# Mutations in a minibinder against a metal-binding protein

Target, a metal-binding protein: METSKYEGYINRAKRMGAKEVKLIPADSVVTAQWVRAKCQFGCGVYGKRLTCPPNSPTPEETQRMVNAYQHALLIHGDENTPVNRIVVRLEKRMFLDGYEKAFGMGGGPCFLCEECVEQCRYPDQARPSMEACGIDVYSTVRAHGLPIEVLKNENCKPNYYGLVLIE

Starting binder: MKYAMLERLPLEVQEELLSQVANSNSSRTDSIPAIKHRGKIYHYLVEDDDPGNDVFIFDDLEEFGEYLRENFGLSDEEVEEVLERVR

Backbone model:
Amino acid sequence: METSKYEGYINRAKRMGAKEVKLIPADSVVTAQWVRAKCQFGCGVYGKRLTCPPNSPTPEETQRMVNAYQHALLIHGDENTPVNRIVVRLEKRMFLDGYEKAFGMGGGPCFLCEECVEQCRYPDQARPSMEACGIDVYSTVRAHGLPIEVLKNENCKPNYYGLVLIE
Amino acid sequence: MKYAMLERLPLEVQEELLSQVANSNSSRTDSIPAIKHRGKIYHYLVEDDDPGNDVFIFDDLEEFGEYLRENFGLSDEEVEEVLERVR
């Protein structure tokens, strides 16, 4: 798979602090129901943000969405990389360049507002995370040789990921 | 490197960055808005038709210079041009 077609987007993500950007086949994205279950029974923000479950797509809905694509960019960042902003900027640029169904998924909950209101103030900038969409980020990124670990203490460096479905 | 939204920065930083965008030439290094303010470097990432509000903050010129080389892909000469402008 040639990366030259998407090189401009890769470079833009790097200018925003991405550590690595990989072009991946869309069908390499792994969805799983257990991801949704962990949000519902293990995450304190379930139902509290418009980008979080149950407001975000289910794993099954995400799988159907992903099936309509061939290519995606997987964005690797650290704690200083604004992954949520990167995917929004790439999605918008791709749309303006003619990729009308481009769609971004970030690395964590939306924090554009302190609290969500009933009708989102920033609907063009708010995007769900990969996990909120039921994507198994561990399996997905490991299939492409990218690092991810469970954070055990303050000395561990986090790895954050975002995904932009292109076409 | 740290990230901030332009509108959440001190007003004087916002005004200086926006002024730099308004006064820039079309050269590659002139299109990299950046200022020094109270010892830190603020770089306003302005790309495409979307004005955006993404600002990146660096602790010093050395960190900013490394970013320009690695993330922007500038040559050593181009990096020095930007760093001289920010001093």

All structures and effects on binding were evaluated by computation, and none was measured.

## The N-terminus and the acidic loop

The first mutant changed M to N at position 1 of the binder, where the methionine had only grazed target M16, G17 and N80. It was a far poorer predicted binder, and the starting design remained the running best. N1 made no stable contact with the target. A flexible, nonpolar side chain may suit this edge, although such light contacts hardly explained so large a drop.

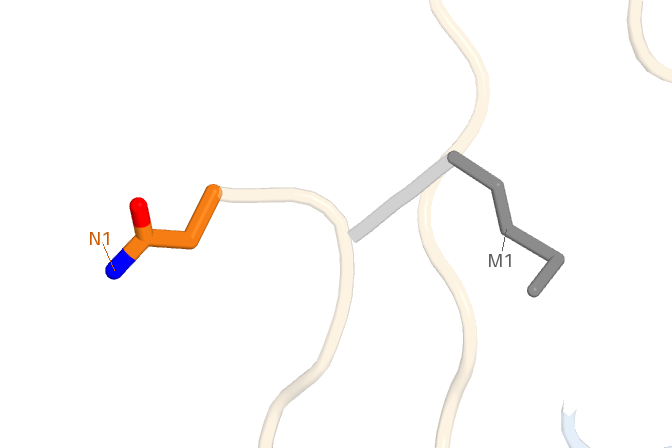
M to N at position 1, with the old binder superimposed on the new pose and no target residue near enough to show; in all close-ups, old side chains are gray, new ones orange and target residues blue. Here and below, any dashes link polar atoms that lie close in one sampled model; the text counts only contacts that most of the models share.

The next mutant combined D to E at position 48 with D to M at position 54. D48 had no lasting target contact, whereas D54, on strand 4, had packed against target M16 and formed salt bridges with R85 and R89. The pair was expected to hurt binding and was dropped. E48 stayed out of contact, M54 packed against target M16, P82 and R85, and binder Y3 lost its packing on R85. Nonpolar contact probably could not make up for the missing salt bridges.

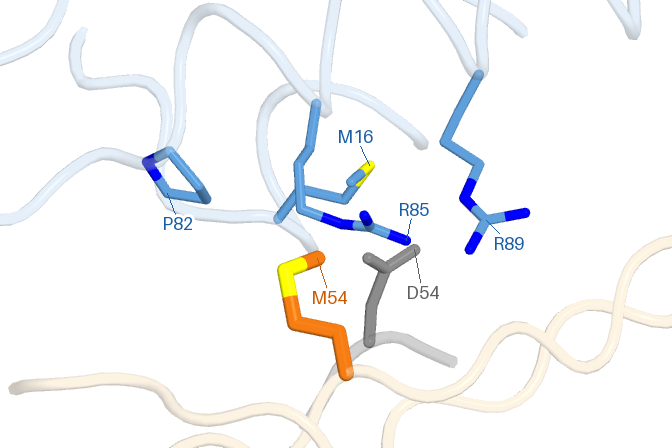
D to M at position 54, with target M16, P82, R85 and R89.

Two neighboring loop residues were then mutated, D to H at position 49 and D to E at position 50. D49 had brushed target R93, and D50 had both packed against and formed a salt bridge with target K92. This mutant ranked lower and was not kept. H49 had no steady partner, while E50 retained the salt bridge without the packing. Either the looser fit or the removal of a negative charge beside basic residues could have been responsible.

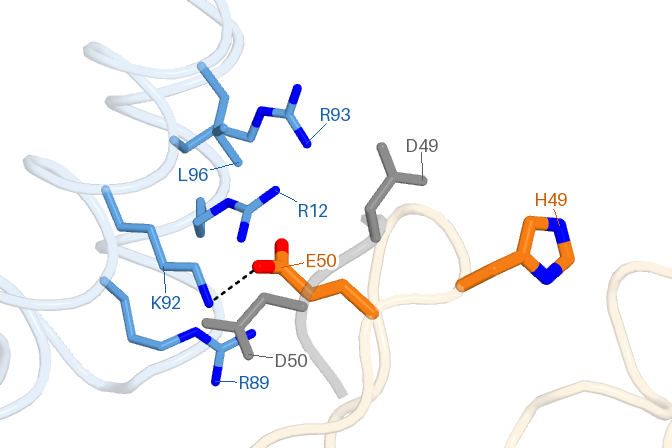
D to H at position 49 and D to E at position 50, with target R12, R89, K92, R93 and L96.

E to L at position 47 was paired with D to P at position 54. E47 had rested on target R12 and formed salt bridges with R12 and R15, while D54 had engaged target M16, R85 and R89. Predicted binding diminished sharply, so the starting design stood. L47 packed against target R12 and M16, and P54 scarcely reached R89. New hydrogen bonds, from the binder G52 backbone to target R85 and R89 and from binder N53 to R89, apparently did not replace the two carboxylates. Proline may also have distorted the strand.

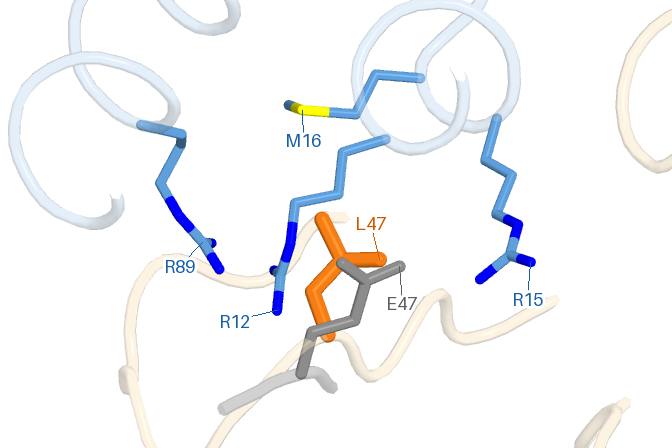
E to L at position 47, with target R12, R15, M16 and R89.

## Strand 4, helix 2 and the adjoining loop

Another mutant carried F to V at position 56 and N to E at position 71. F56 had packed against target M16 and P82, and N71, on helix 2, had hydrogen-bonded to the backbone of target K14. The mutant ranked far lower and was discarded. No reliable binding pose emerged. Valine may have been too small for the nonpolar patch, and glutamate cannot donate a hydrogen bond as an amide does, but the two effects were not separated.

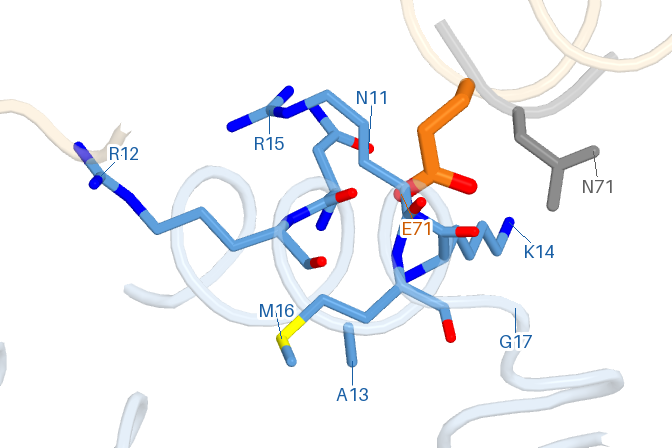
N to E at position 71, superimposed on the earlier design's pose, with target residues N11 through G17.

E to D at position 47 was combined with Y to F at position 67. E47 had formed salt bridges with target R12 and R15, and Y67 had packed against R15 and hydrogen-bonded to its backbone. Together the mutations were predicted to boost binding, and this mutant became the running best. The shorter D47 packed against and formed salt bridges with target R12 and R89. F67 only skimmed target R15 and G17, while binder N71 gained a hydrogen bond to the backbone of target A18. The new charge pairing or the extra hydrogen bond may have helped, though neither mutation was tested alone.

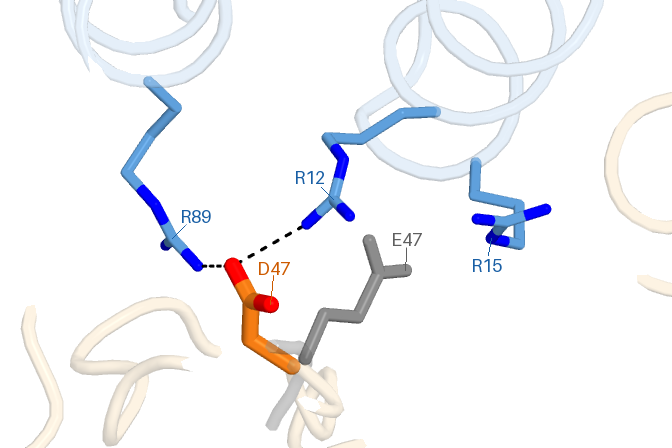
E to D at position 47, with target R12, R15 and R89.

## Strand 1

On this new background, a single mutation changed Y to I at position 3, where the tyrosine had packed against target P82 and R85. The result was a much poorer predicted binder and was set aside. I3 touched the same two residues. Binder E70 gained a salt bridge with target K19, and binder D54 lost its packing on target M16. A branched aliphatic side chain may fit against proline and arginine less well than a flat ring does.

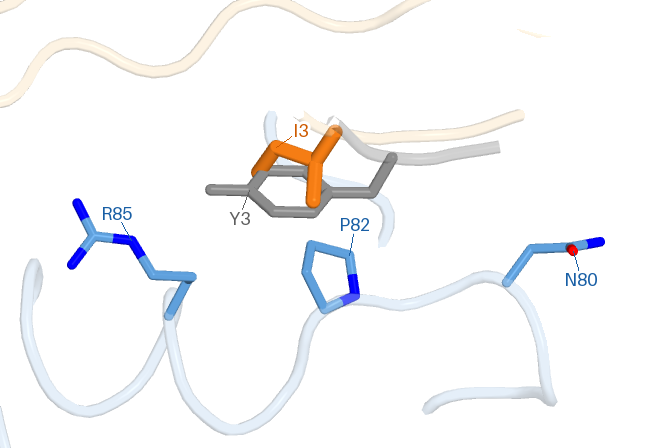
Y to I at position 3, with target N80, P82 and R85.

The same tyrosine, lying against target P82 and R85, was next mutated from Y to H at position 3. This was expected to help binding, and the mutant became the running best. H3 kept both contacts. In addition, binder M5 packed against target R85, binder D50 packed against K92, and the binder G52 backbone hydrogen-bonded to R85. Histidine probably preserved the flat face that isoleucine lacked, while its smaller size let nearby residues settle closer.

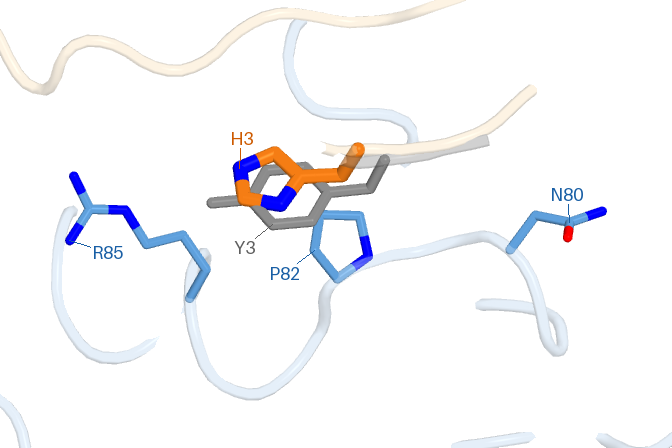
Y to H at position 3, with target N80, P82 and R85.

## The acidic loop and the contacts around target K14 to A18

G to E at position 52 was introduced with N to Q at position 71. The G52 backbone had hydrogen-bonded to target R85, and N71 had packed against target K14 and hydrogen-bonded to the backbones of K14 and A18. The mutant ranked far below the running best and was dropped. Its position on the target could not be modelled with confidence. The loop may need glycine's flexibility, or the longer amide may have overshot its backbone partners.

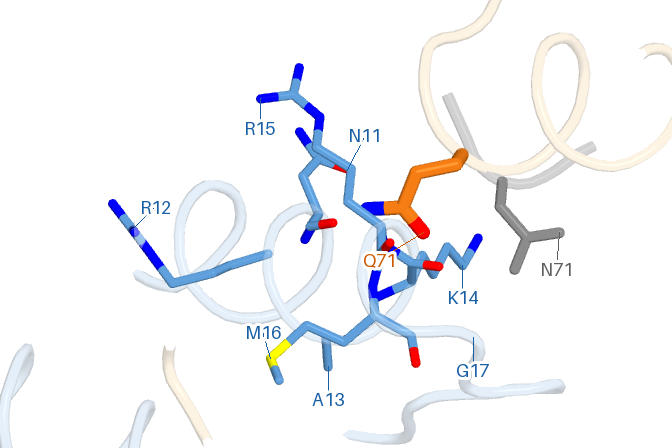
N to Q at position 71, superimposed on the earlier design's pose, with target residues N11 through G17.

The following mutant had L to V at position 45 and F to N at position 72. L45 had packed against target M16, and F72 against target R15. These mutations were expected to hurt binding considerably and were not retained. V45 made only glancing contact with target R15, M16 and R89, although N72 still lay against R15. Binder M1 and F67 gained packing on target N80 and G17, respectively, but binder D50 lost its packing on K92, and G52 and D54 lost a hydrogen bond and packing with R85. Shrinking two nonpolar side chains probably shifted the binder and loosened the loop.

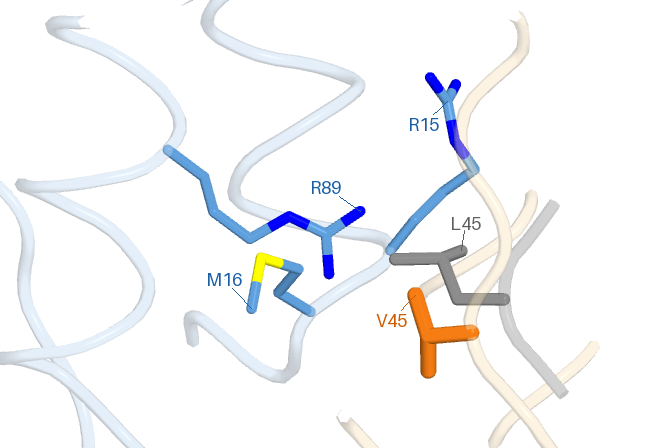
L to V at position 45, with target R15, M16 and R89.

L to V at position 9 accompanied D to E at position 47. L9 had no persistent target contact, and D47 had formed salt bridges with target R12 and R89. Predicted binding was essentially unchanged, and the running best was kept. V9 also stayed clear of the target. E47 packed against target R12 and paired with R12 and R15, while the hydrogen bond from binder G52 to R85 disappeared. Either acid seemed acceptable at position 47, presumably because each could reach two arginines.

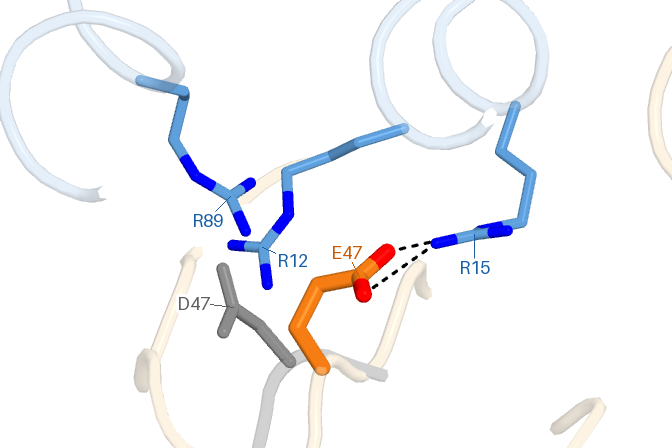
D to E at position 47, with target R12, R15 and R89.

Two adjacent helix 2 residues were changed, N to D at position 71 and F to I at position 72. N71 had hydrogen-bonded to the backbones of target K14 and A18, and F72 had rested on target R15. The mutant was a far poorer predicted binder and was discarded. It yielded no dependable pose. Aspartate matches asparagine in size but cannot donate hydrogen bonds to backbone carbonyls, and isoleucine offers arginine no aromatic face, so either change could have mattered.

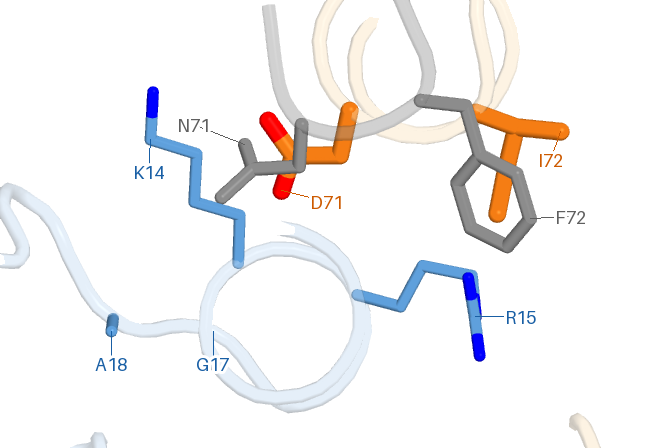
N to D at position 71 and F to I at position 72, with target K14, R15, G17 and A18.

M to F at position 1 was tested with F to L at position 67. M1 had packed against target G17, and F67 had lightly touched target K14, R15 and G17. The combination was predicted to diminish binding greatly and was not carried forward. F1 packed against target N80 instead, and L67 just reached G17. Binder L45 and D47 gained contacts with target R15, but D47 lost its salt bridge with R89 and binder D50 lost both its packing and its salt bridge with K92. Changes at this edge apparently disturbed charge pairs elsewhere in the interface.

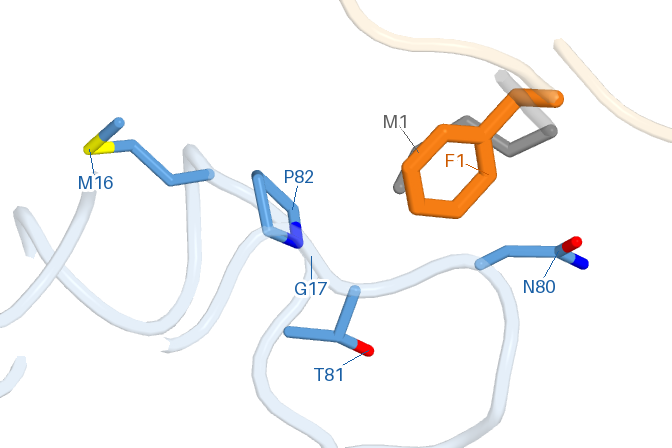
M to F at position 1, with target M16, G17, N80, T81 and P82.

A further mutant joined K to Y at position 2 with N to K at position 71. K2 had been in marginal contact with target N80, while N71 had held the target backbone at K14 and A18. It ranked far lower, leaving the running best in place. No convincing complex was predicted. A long, positive side chain would probably be unwelcome beside target K14 and R15, though the tyrosine may have contributed too.

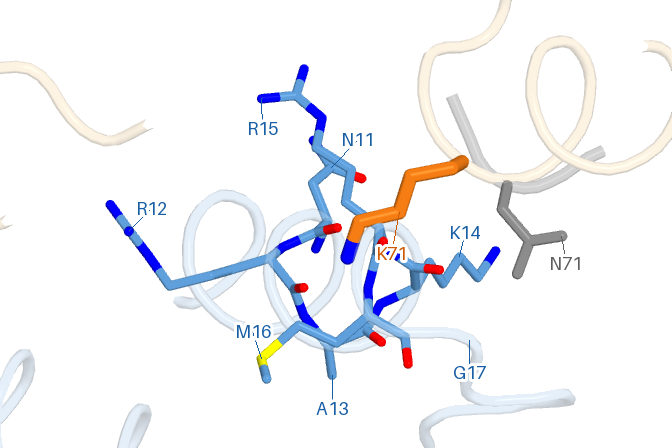
N to K at position 71, superimposed on the earlier design's pose, with target residues N11 through G17.

## Contacts with target M16 and R85

M to E at position 5 was made together with L to W at position 45. M5 had packed against target R85, and L45 against target M16. The pair was expected to hurt binding severely and was dropped. The binder's placement became uncertain. Tryptophan may have been too bulky beside M16, and glutamate, despite complementing the arginine's charge, may have been a poor substitute for methionine's packing.

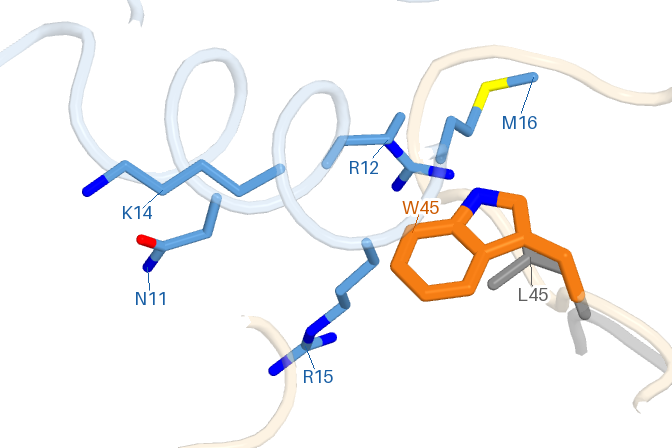
L to W at position 45, superimposed on the earlier design's pose, with target N11, R12, K14, R15 and M16.

The methionine resting on target R85 was also mutated alone, M to F at position 5. This gave a poorer predicted binder, which was not kept. F5 packed against target R85 and reached L112, but the binder G52 backbone lost its hydrogen bond to R85. The rigid ring may have nudged the arginine away from the loop, outweighing the added contact.

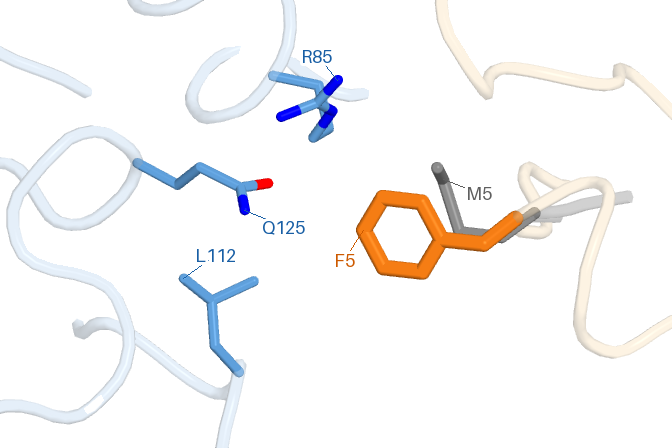
M to F at position 5, with target R85, L112 and Q125.

Another single mutation changed G to Y at position 52, where the backbone had hydrogen-bonded to target R85. The mutant ranked far lower and was not adopted. Y52 packed against target R85 and Q125, and binder D54 gained packing on R89. However, the G52 hydrogen bond was gone, and binder D50 lost its backbone hydrogen bond to target R89 along with its packing and salt bridge with K92. A large side chain here probably forced the loop out of shape.

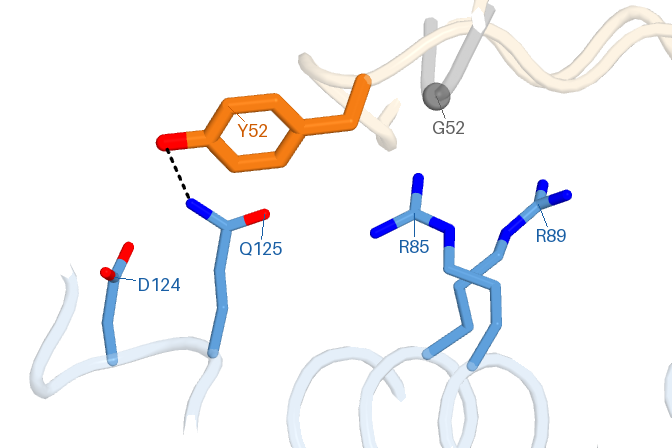
G to Y at position 52, with target R85, R89, D124 and Q125.

## The interface as a whole

The best design overall carried Y to H at position 3, E to D at position 47 and Y to F at position 67. It was a far better predicted binder than the starting design, and its interface was modelled with confidence.

Final binder: MKHAMLERLPLEVQEELLSQVANSNSSRTDSIPAIKHRGKIYHYLVDDDDPGNDVFIFDDLEEFGEFLRENFGLSDEEVEEVLERVR

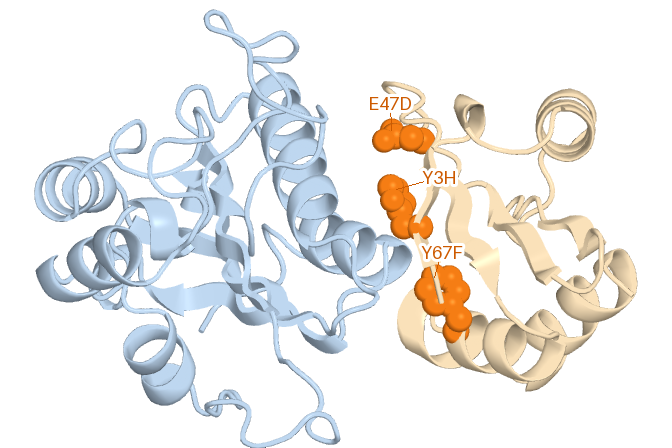
The final complex, with the target in pale blue, the binder in pale orange and the side chains that differ from the start as orange spheres.

The predictions favored a binder that met this target's basic surface with acids. Binder D47 paired with target R12 and R89, D49 with R93, D50 with R89 and K92, and D54 with R85. Glutamate appeared to serve about as well at position 47, but every mutant that removed one of these charges ranked lower. Glycine was preferred at position 52, where the backbone bonded to target R85.

Around the charges, the predictions favored closely fitted packing. This meant a small flat ring at binder position 3 against target P82 and R85, and flexible methionines at positions 1 and 5 against target G17 and R85. Binder L45 and F56 covered target M16, with F56 also on P82, and F72 lay against target R15. Binder N71 supplied a short amide for the target backbone at K14 and A18. Every mutant that replaced it lacked a reliable pose, although each also carried a second mutation.

The clearest things to avoid, from single mutations, were asparagine at binder position 1, isoleucine at position 3, and aromatic bulk at positions 5 and 52. Paired mutations also argued, less directly, against resizing L45, F56 or F72. New packing was not predicted to pay off when it cost the acidic loop its salt bridges or hydrogen bonds.